The binder, an antibody Fv, covers a surface of loops and adjoining helices on a thioredoxin domain-containing protein from Candidatus Woesebacteria. All structures and effects described here come from a prediction model, not from measurement, and real binding may differ.

Target, possibly one domain of the full protein: MNTPTVENASVAIDLTSEDHIEGKQEAAVTLIEYGDFQCPACAAYYPLIKQLHGDFPDNLKVVFRHYPLTQIHKNAHPAARSAEAANLQGKFWEMHDKLYEQQEEWSNLGDPKDKFVEYADSIGLDKDKFLEDYDSQTVKDRIAVDITSGDRLGVNATPTFYLDGVKLSSVKSYQEFKDMVIREIQSKASQ

Starting binder: VH: QVQLVQSGAEVKKPGSSVKVSCKASGYTFTDYTIHWVRQAPGQGLEWMGVIYFYDGDTDYNQRFKGRVTITADESTSTAYMELSSLRSEDTAVYYCARGFGSSSAMDYWGQGTLVTVSS VL: DIVMTQTPLSLSVTPGQPASISCRSSRSLLDDNGFNYLHWYLQKPGQSPQLLIYKVDNLNIGVPDRFSGSGSGTDFTLKISRVEAEDVGVYYCSQSVETPRTFGQGTKLEIK

The two are predicted to dock like this:
């Protein structure tokens, strides 16, 4: 993927009803993350993104899209499947959060399935349904949709962030993230 | 205008080491992977290894076990490949290439660096 | 290691005519993400390789649509609908589903 130029960096990224959105649907500012649950950098940004949403609960919505780097993260796709299986029971974000918070528990396992079942139980999911959905084509297809959208945008690494269609360069601090969101809120208010 | 510009040709004696550089420009260096691929005279392509900048991890072709080291310097946007204990069969053109997407297909390649190993 | 076998090893094609190159892998190239990680590269005389097609059938930026790819599992095909003089070179298929990444032995395309 090419780095966007300053004046033509914004791209149209259409959200669908299947996107995983945290926050108010009508929030004016959208932050999209292409993420990998096994990625250490994604886990490091996770608390910053939670804080960011908490600071702008009415103006910012956060979208998570899967981009598992299966070439180096052997448990990334299994983790994505566990989040989508949880989604089929209405608890995508609870599993999303558990996966990042407990990343060290499951990252180096040969087969993390039993650990993910443990997490499913801990957030109140039906275990039998979770296991059935975990290996289902429905869940695998849902992940592939996000990967295809990321490939189309030239996503190559995780995390990759888009703020209102503008791909963010390496963001070094929470304050830098916050300032970008404030600028977008102000820009939207003047429209 | 993604570019990968490699260091110049080298002539080495058997048993020595070579370190080839690959300077990237025109994109955010740490958003992509860098692969190393070599091509012996008149032969096909042979993958040597890859470096992932977002976590600094590497992965190597076991054929080169213990002889290849891939590193990077983010501040200069430069990747390096060092091949030690050189043999005459290591005479080849060495390429760096940028990997993109979930499959890490190699979309931009350096110009190649000829390394000749002879006594 | 996954062995990649290309056929034919050389082609001589009249300009304007189609060409087809087969690539066969010793194991399936289907990744956990649900895609076949099979790519095609062209090395023109005296040049570095260039990416033509990634993940079987996705054209790289700037590659003309007379190039296409197909296949799944272990059998893949590159097609050129109308060969042009600029298509001369050696074509390589490659897999990225596991380490080490491996290449086919190459197919040399010539005009005539």

Binder residues carry H: or L: for the heavy or light chain, and target residues have no prefix. Numbering is sequential along each chain. At the start, the heavy chain meets the target loops around Y67, I72 and N156, while the light chain reaches T70, Q71 and the helical residues H77, A144, I147 and D151. Each step mutates the parent sequence, the best design so far.

## Step 1: H:Y108W

With H:Y108W, the modelled binder appears to bind the target less tightly. This CDR-H3 tyrosine has no steady target contact, yet tryptophan leaves the complex without a reliable pose. The contacts do not explain why. The parent sequence stays.

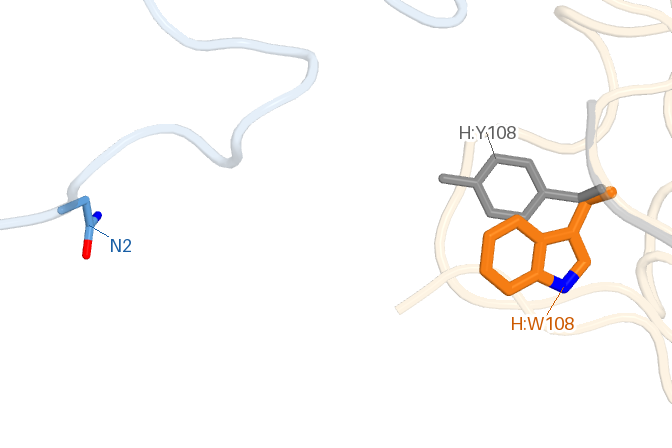
H:Y108W near target N2, with the old side chain gray, the new one orange and target residues blue. Throughout, dashed lines are the polar contacts of just the one model drawn; the text counts only contacts that most of the models share.

## Step 2: L:F35E

The way I see it, L:F35E is a large predicted loss for binding. The CDR-L1 phenylalanine rests against A144 and I147, and with glutamate the model cannot place the binder confidently. A carboxylate probably suits this nonpolar helix face poorly. The mutation is dropped.

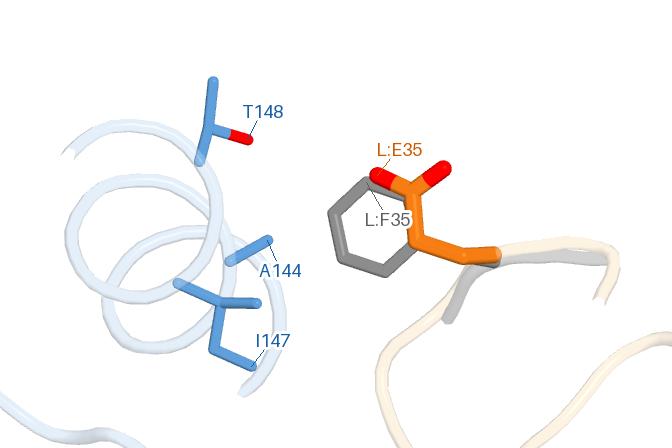
L:F35E beside target A144, I147 and T148.

## Step 3: L:N33D

For L:N33D, the computed consequence is that binding improves greatly. In CDR-L1, asparagine hydrogen-bonds to the P68 backbone and lies against I147, whereas aspartate only grazes T70 and H77.

The pose shifts. H:Y32 gains contact with A157, H:Y54 meets H73, and H:G101 forms a backbone-to-backbone hydrogen bond with Q71. Hydrogen bonds from L:D31 to T70, the L:D32 backbone to H77 and the L:S96 backbone to Q71 disappear. Aspartate lacks asparagine's side-chain donor, so I infer that giving up the P68 bond lets the heavy chain settle more favorably. This becomes the parent sequence.

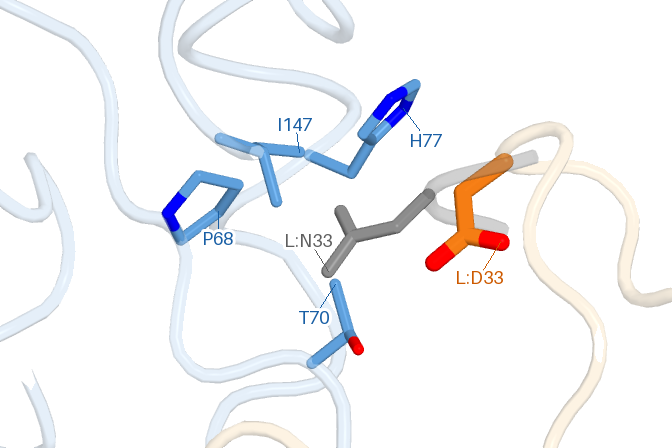
L:N33D with target P68, T70, H77 and I147.

## Step 4: L:F35D

Predicted affinity following L:F35D turns out much lower. Phenylalanine still covers A144 and I147 in the shifted pose, and aspartate yields no dependable complex. Like glutamate, it presumably brings charge where nonpolar surface is needed. L:F35 stays.

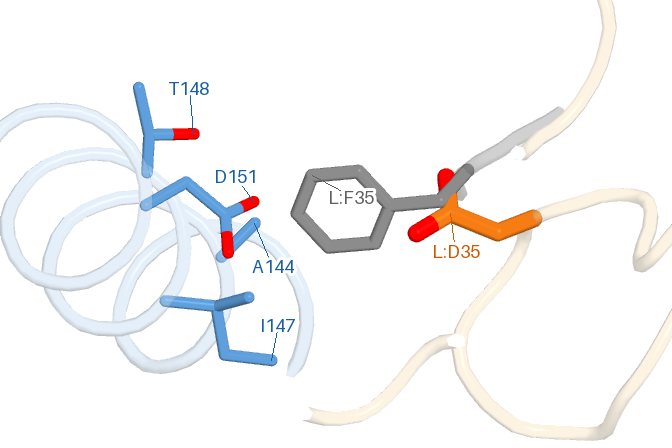
L:F35D with target A144, I147, T148 and D151.

## Step 5: H:Y32R

With H:Y32R, the binder is expected to bind far less tightly. The CDR-H1 tyrosine hydrogen-bonds to N156 and lies against both N156 and A157. Arginine keeps the N156 contacts but loses A157, suggesting that a flexible, charged chain cannot replace the ring's flat surface. Tyrosine is retained.

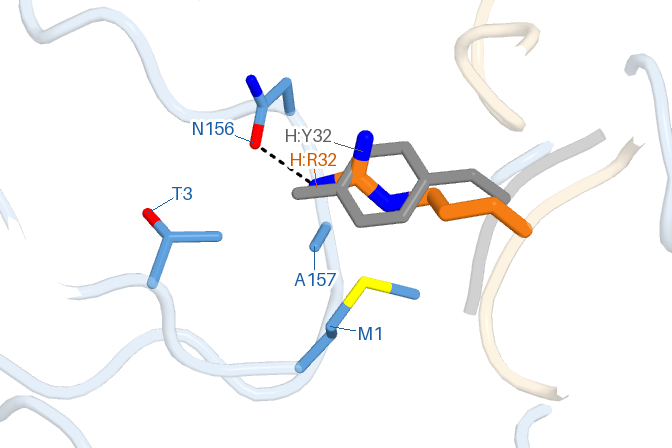
H:Y32R with target M1, T3, N156 and A157.

## Step 6: H:S104F

I read H:S104F as a major loss for modelled binding. This CDR-H3 serine hydrogen-bonds to Q71, while phenylalanine instead presses against Q71 and I72. The added packing apparently cannot make up for losing a small polar partner. The parent sequence is unchanged.

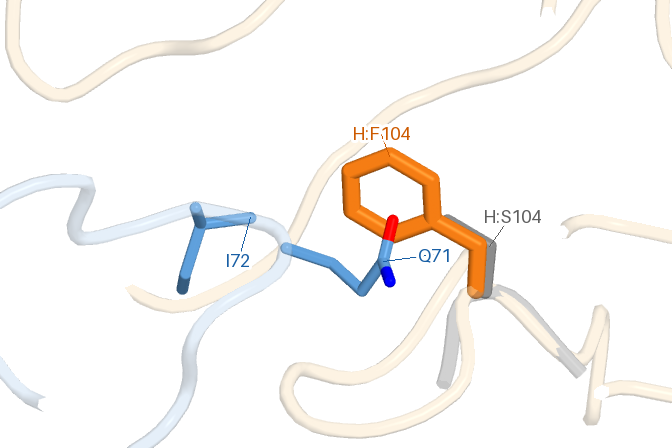
H:S104F beside target Q71 and I72.

## Step 7: L:F35L

Under L:F35L, predicted binding worsens, though less than with the acidic replacements. Leucine keeps the contact with I147 but loses A144. Nonpolar character seems to help, but the smaller side chain covers less of the helix. The mutation is rejected.

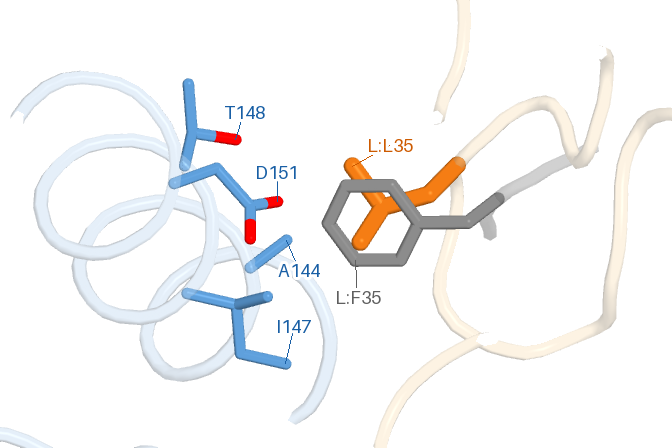
L:F35L with target A144, I147, T148 and D151.

## Step 8: H:D31S

Computed affinity following H:D31S turns out higher. In the starting design this CDR-H1 aspartate forms a salt bridge with K167, but in the parent sequence it has no steady contact. Serine nestles against A157 and hydrogen-bonds to the T158 backbone. A small, neutral side chain probably approaches this loop more easily. The mutation joins L:N33D in the parent sequence.

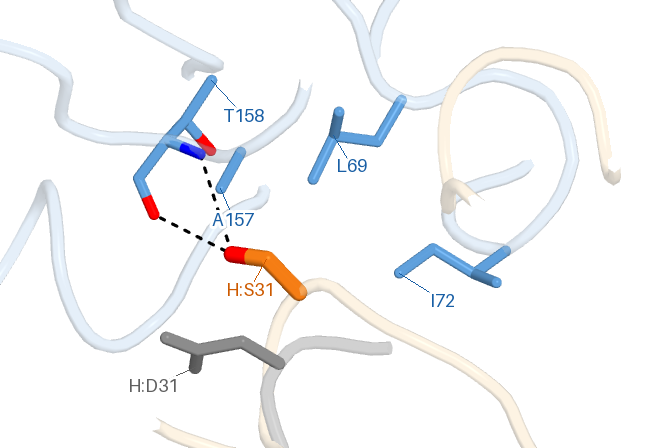
H:D31S with target L69, I72, A157 and T158.

## Step 9: L:N58Y

With L:N58Y, the predicted grip on the target is much weaker. The CDR-L2 asparagine sits against D151, and tyrosine leaves the binder's placement uncertain. The ring may be too bulky so close to the helix. Asparagine stays.

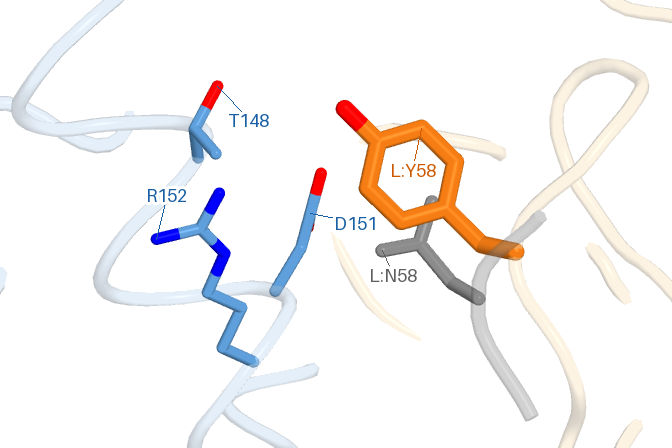
L:N58Y beside target T148, D151 and R152.

## Step 10: L:F35Y

As I see it, L:F35Y is a severe predicted loss for binding. Tyrosine only adds a hydroxyl to the ring that covers A144 and I147, yet no trustworthy pose emerges. Taken with the other replacements, this suggests that the site is particular about both size and polarity. Phenylalanine is kept.

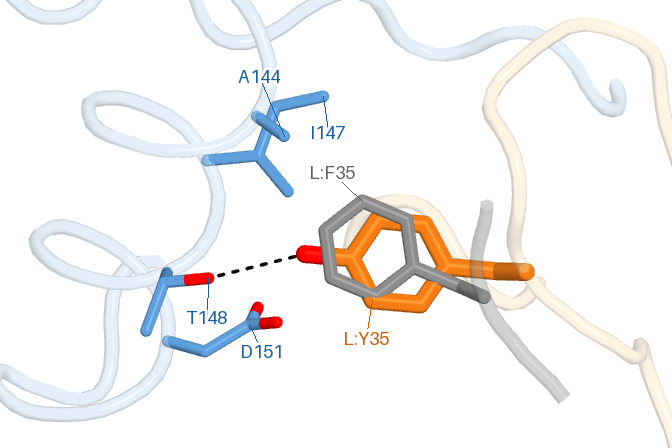
L:F35Y with target A144, I147, T148 and D151.

## Step 11: L:Y37W

The modelled consequence of L:Y37W is that binding worsens sharply. This CDR-L1 tyrosine only brushes T70 and Q71, but tryptophan gives no convincing complex. Such light contact explains little, although the larger ring may crowd its neighbors. The parent sequence stands.

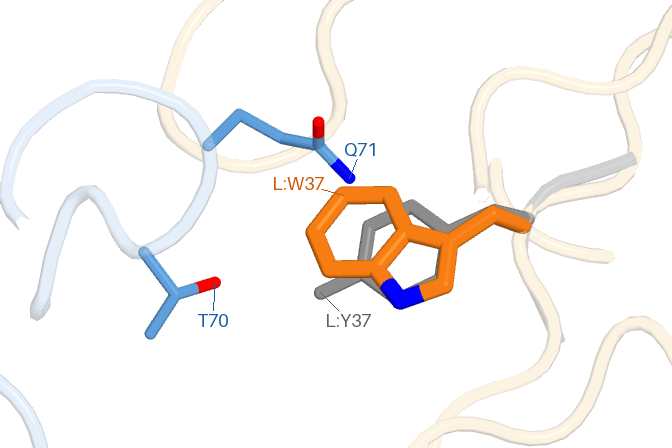
L:Y37W beside target T70 and Q71.

## Step 12: H:Y54D

Expected affinity following H:Y54D is essentially unchanged. The CDR-H2 tyrosine hydrogen-bonds to the I72 backbone and leans on I72 and H73. Aspartate trades these contacts for a hydrogen bond to H73, which may compensate. With no clear gain, the mutation is not carried forward.

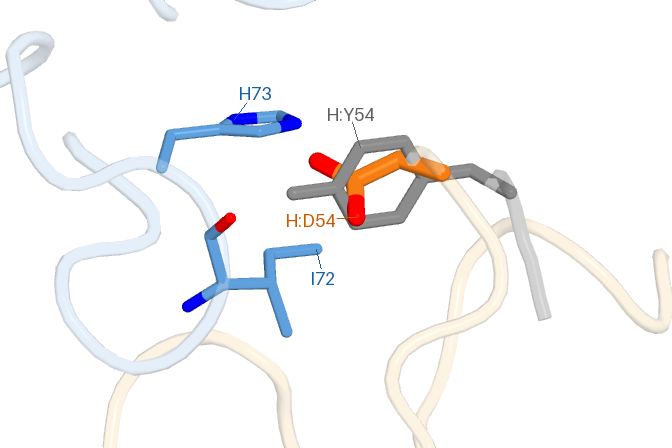
H:Y54D beside target I72 and H73.

## Step 13: H:S104T

With H:S104T, the binder appears in the model to bind far less tightly. Threonine retains a hydroxyl like the one serine offers Q71, but the pose becomes unreliable. Since phenylalanine also fares badly, I suspect there is little room for anything beyond serine. H:S104 stays.

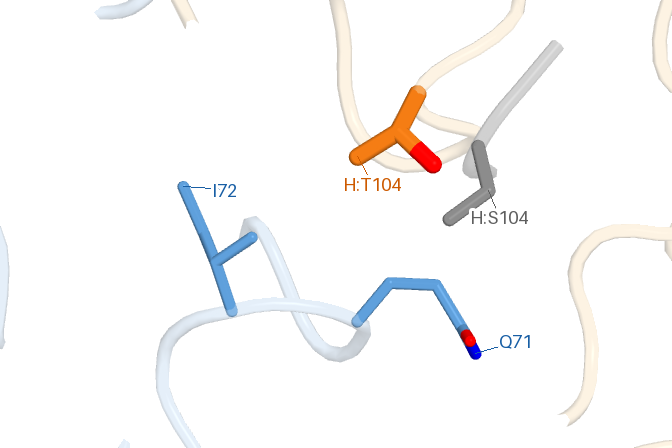
H:S104T beside target Q71 and I72.

## Step 14: H:S102T

To my eye, H:S102T is a steep loss for computed binding. This CDR-H3 serine touches Y67 and hydrogen-bonds to it. Threonine touches Y67 and L69 but loses the bond, perhaps because its methyl group turns the hydroxyl away. The mutation is discarded.

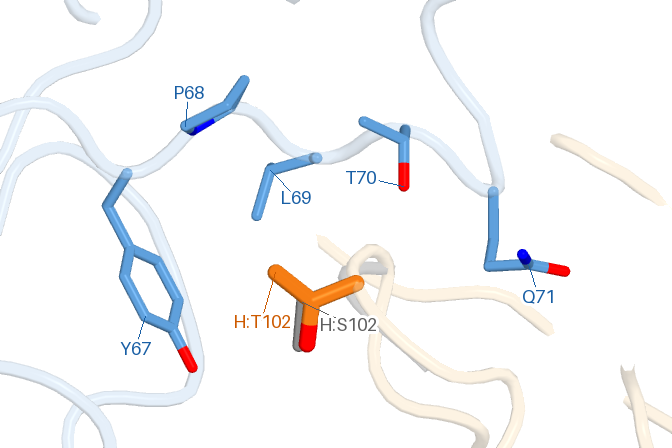
H:S102T along the target loop from Y67 to Q71.

## Step 15: H:F100Q

For H:F100Q, the prediction is that binding improves. Both side chains lie against N156 from CDR-H3. Elsewhere, H:Y32 stops packing against N156, and H:Y54 loses its packing and hydrogen bond with I72. These losses do not explain the gain, though an amide may suit the polar N156 better than a phenyl ring does. The mutation enters the parent sequence.

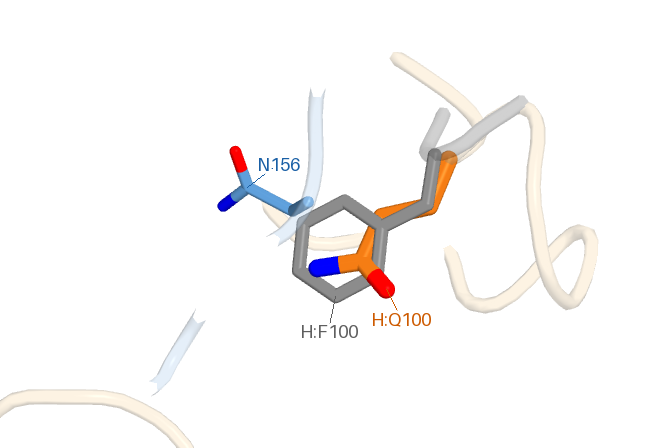
H:F100Q beside target N156.

## Step 16: L:Y54R

Modelled affinity following L:Y54R turns out about the same. At this framework position, both tyrosine and arginine hydrogen-bond to the D151 backbone, so either donor seems adequate. H:Y32 regains its packing against N156, while H:S102 loses its hydrogen bond to Y67. The parent sequence keeps tyrosine.

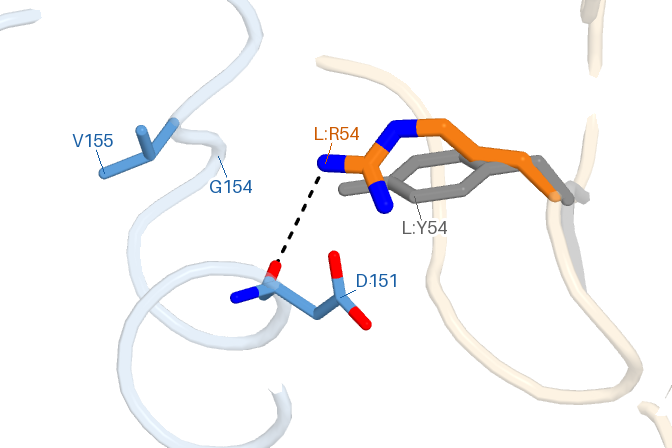
L:Y54R with target D151, G154 and V155.

## Step 17: L:D57N

With L:D57N, the binder is predicted to bind about as tightly. The CDR-L2 aspartate forms a salt bridge with R152, while asparagine makes no lasting contact. The bridge apparently contributes little, perhaps because water competes for both charges. The mutation is not adopted.

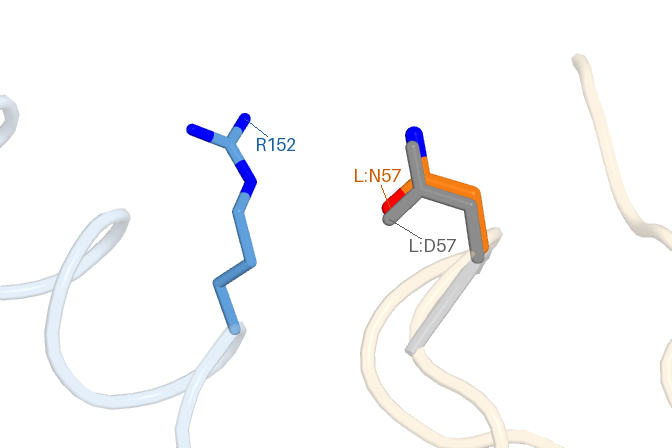
L:D57N beside target R152.

## What this target wants

The best design carries L:N33D, H:D31S and H:F100Q. It has a confidently modelled interface and is predicted to bind far better than the starting binder.

Final binder: VH: QVQLVQSGAEVKKPGSSVKVSCKASGYTFTSYTIHWVRQAPGQGLEWMGVIYFYDGDTDYNQRFKGRVTITADESTSTAYMELSSLRSEDTAVYYCARGQGSSSAMDYWGQGTLVTVSS VL: DIVMTQTPLSLSVTPGQPASISCRSSRSLLDDDGFNYLHWYLQKPGQSPQLLIYKVDNLNIGVPDRFSGSGSGTDFTLKISRVEAEDVGVYYCSQSVETPRTFGQGTKLEIK

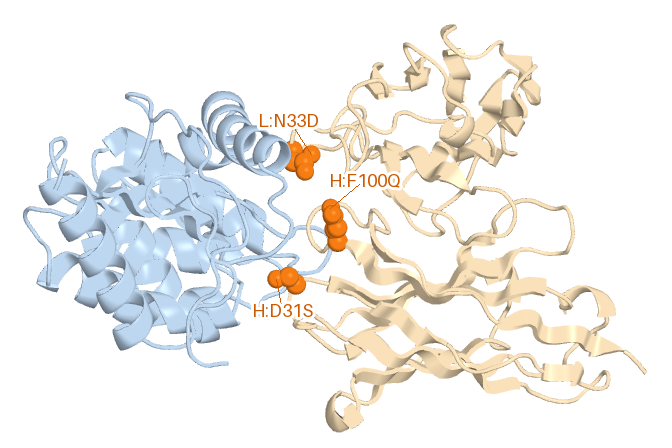
The final complex, with the target pale blue, the binder pale orange and side chains that differ from the start as orange spheres.

On the helix face at A144 and I147, the predictions favor phenylalanine at L:35 over acidic, smaller or hydroxyl-bearing replacements. Along the Y67 to Q71 loop, they favor small hydrogen-bonding serines at H:102 and H:104, with H:G101 pairing backbone to backbone. Around N156 to T158, they favor a tyrosine ring at H:32, a small neutral hydroxyl at H:31 and glutamine at H:100. Aspartate at L:33 brings the largest predicted gain, probably by changing the pose.

H:54, L:54 and L:57 each tolerate the substitution tried, so their original side chains look less critical. The predictions argue against extra bulk at H:102, H:104, H:108, L:37 and L:58, even where the existing residue makes little contact or the addition is only a methyl group.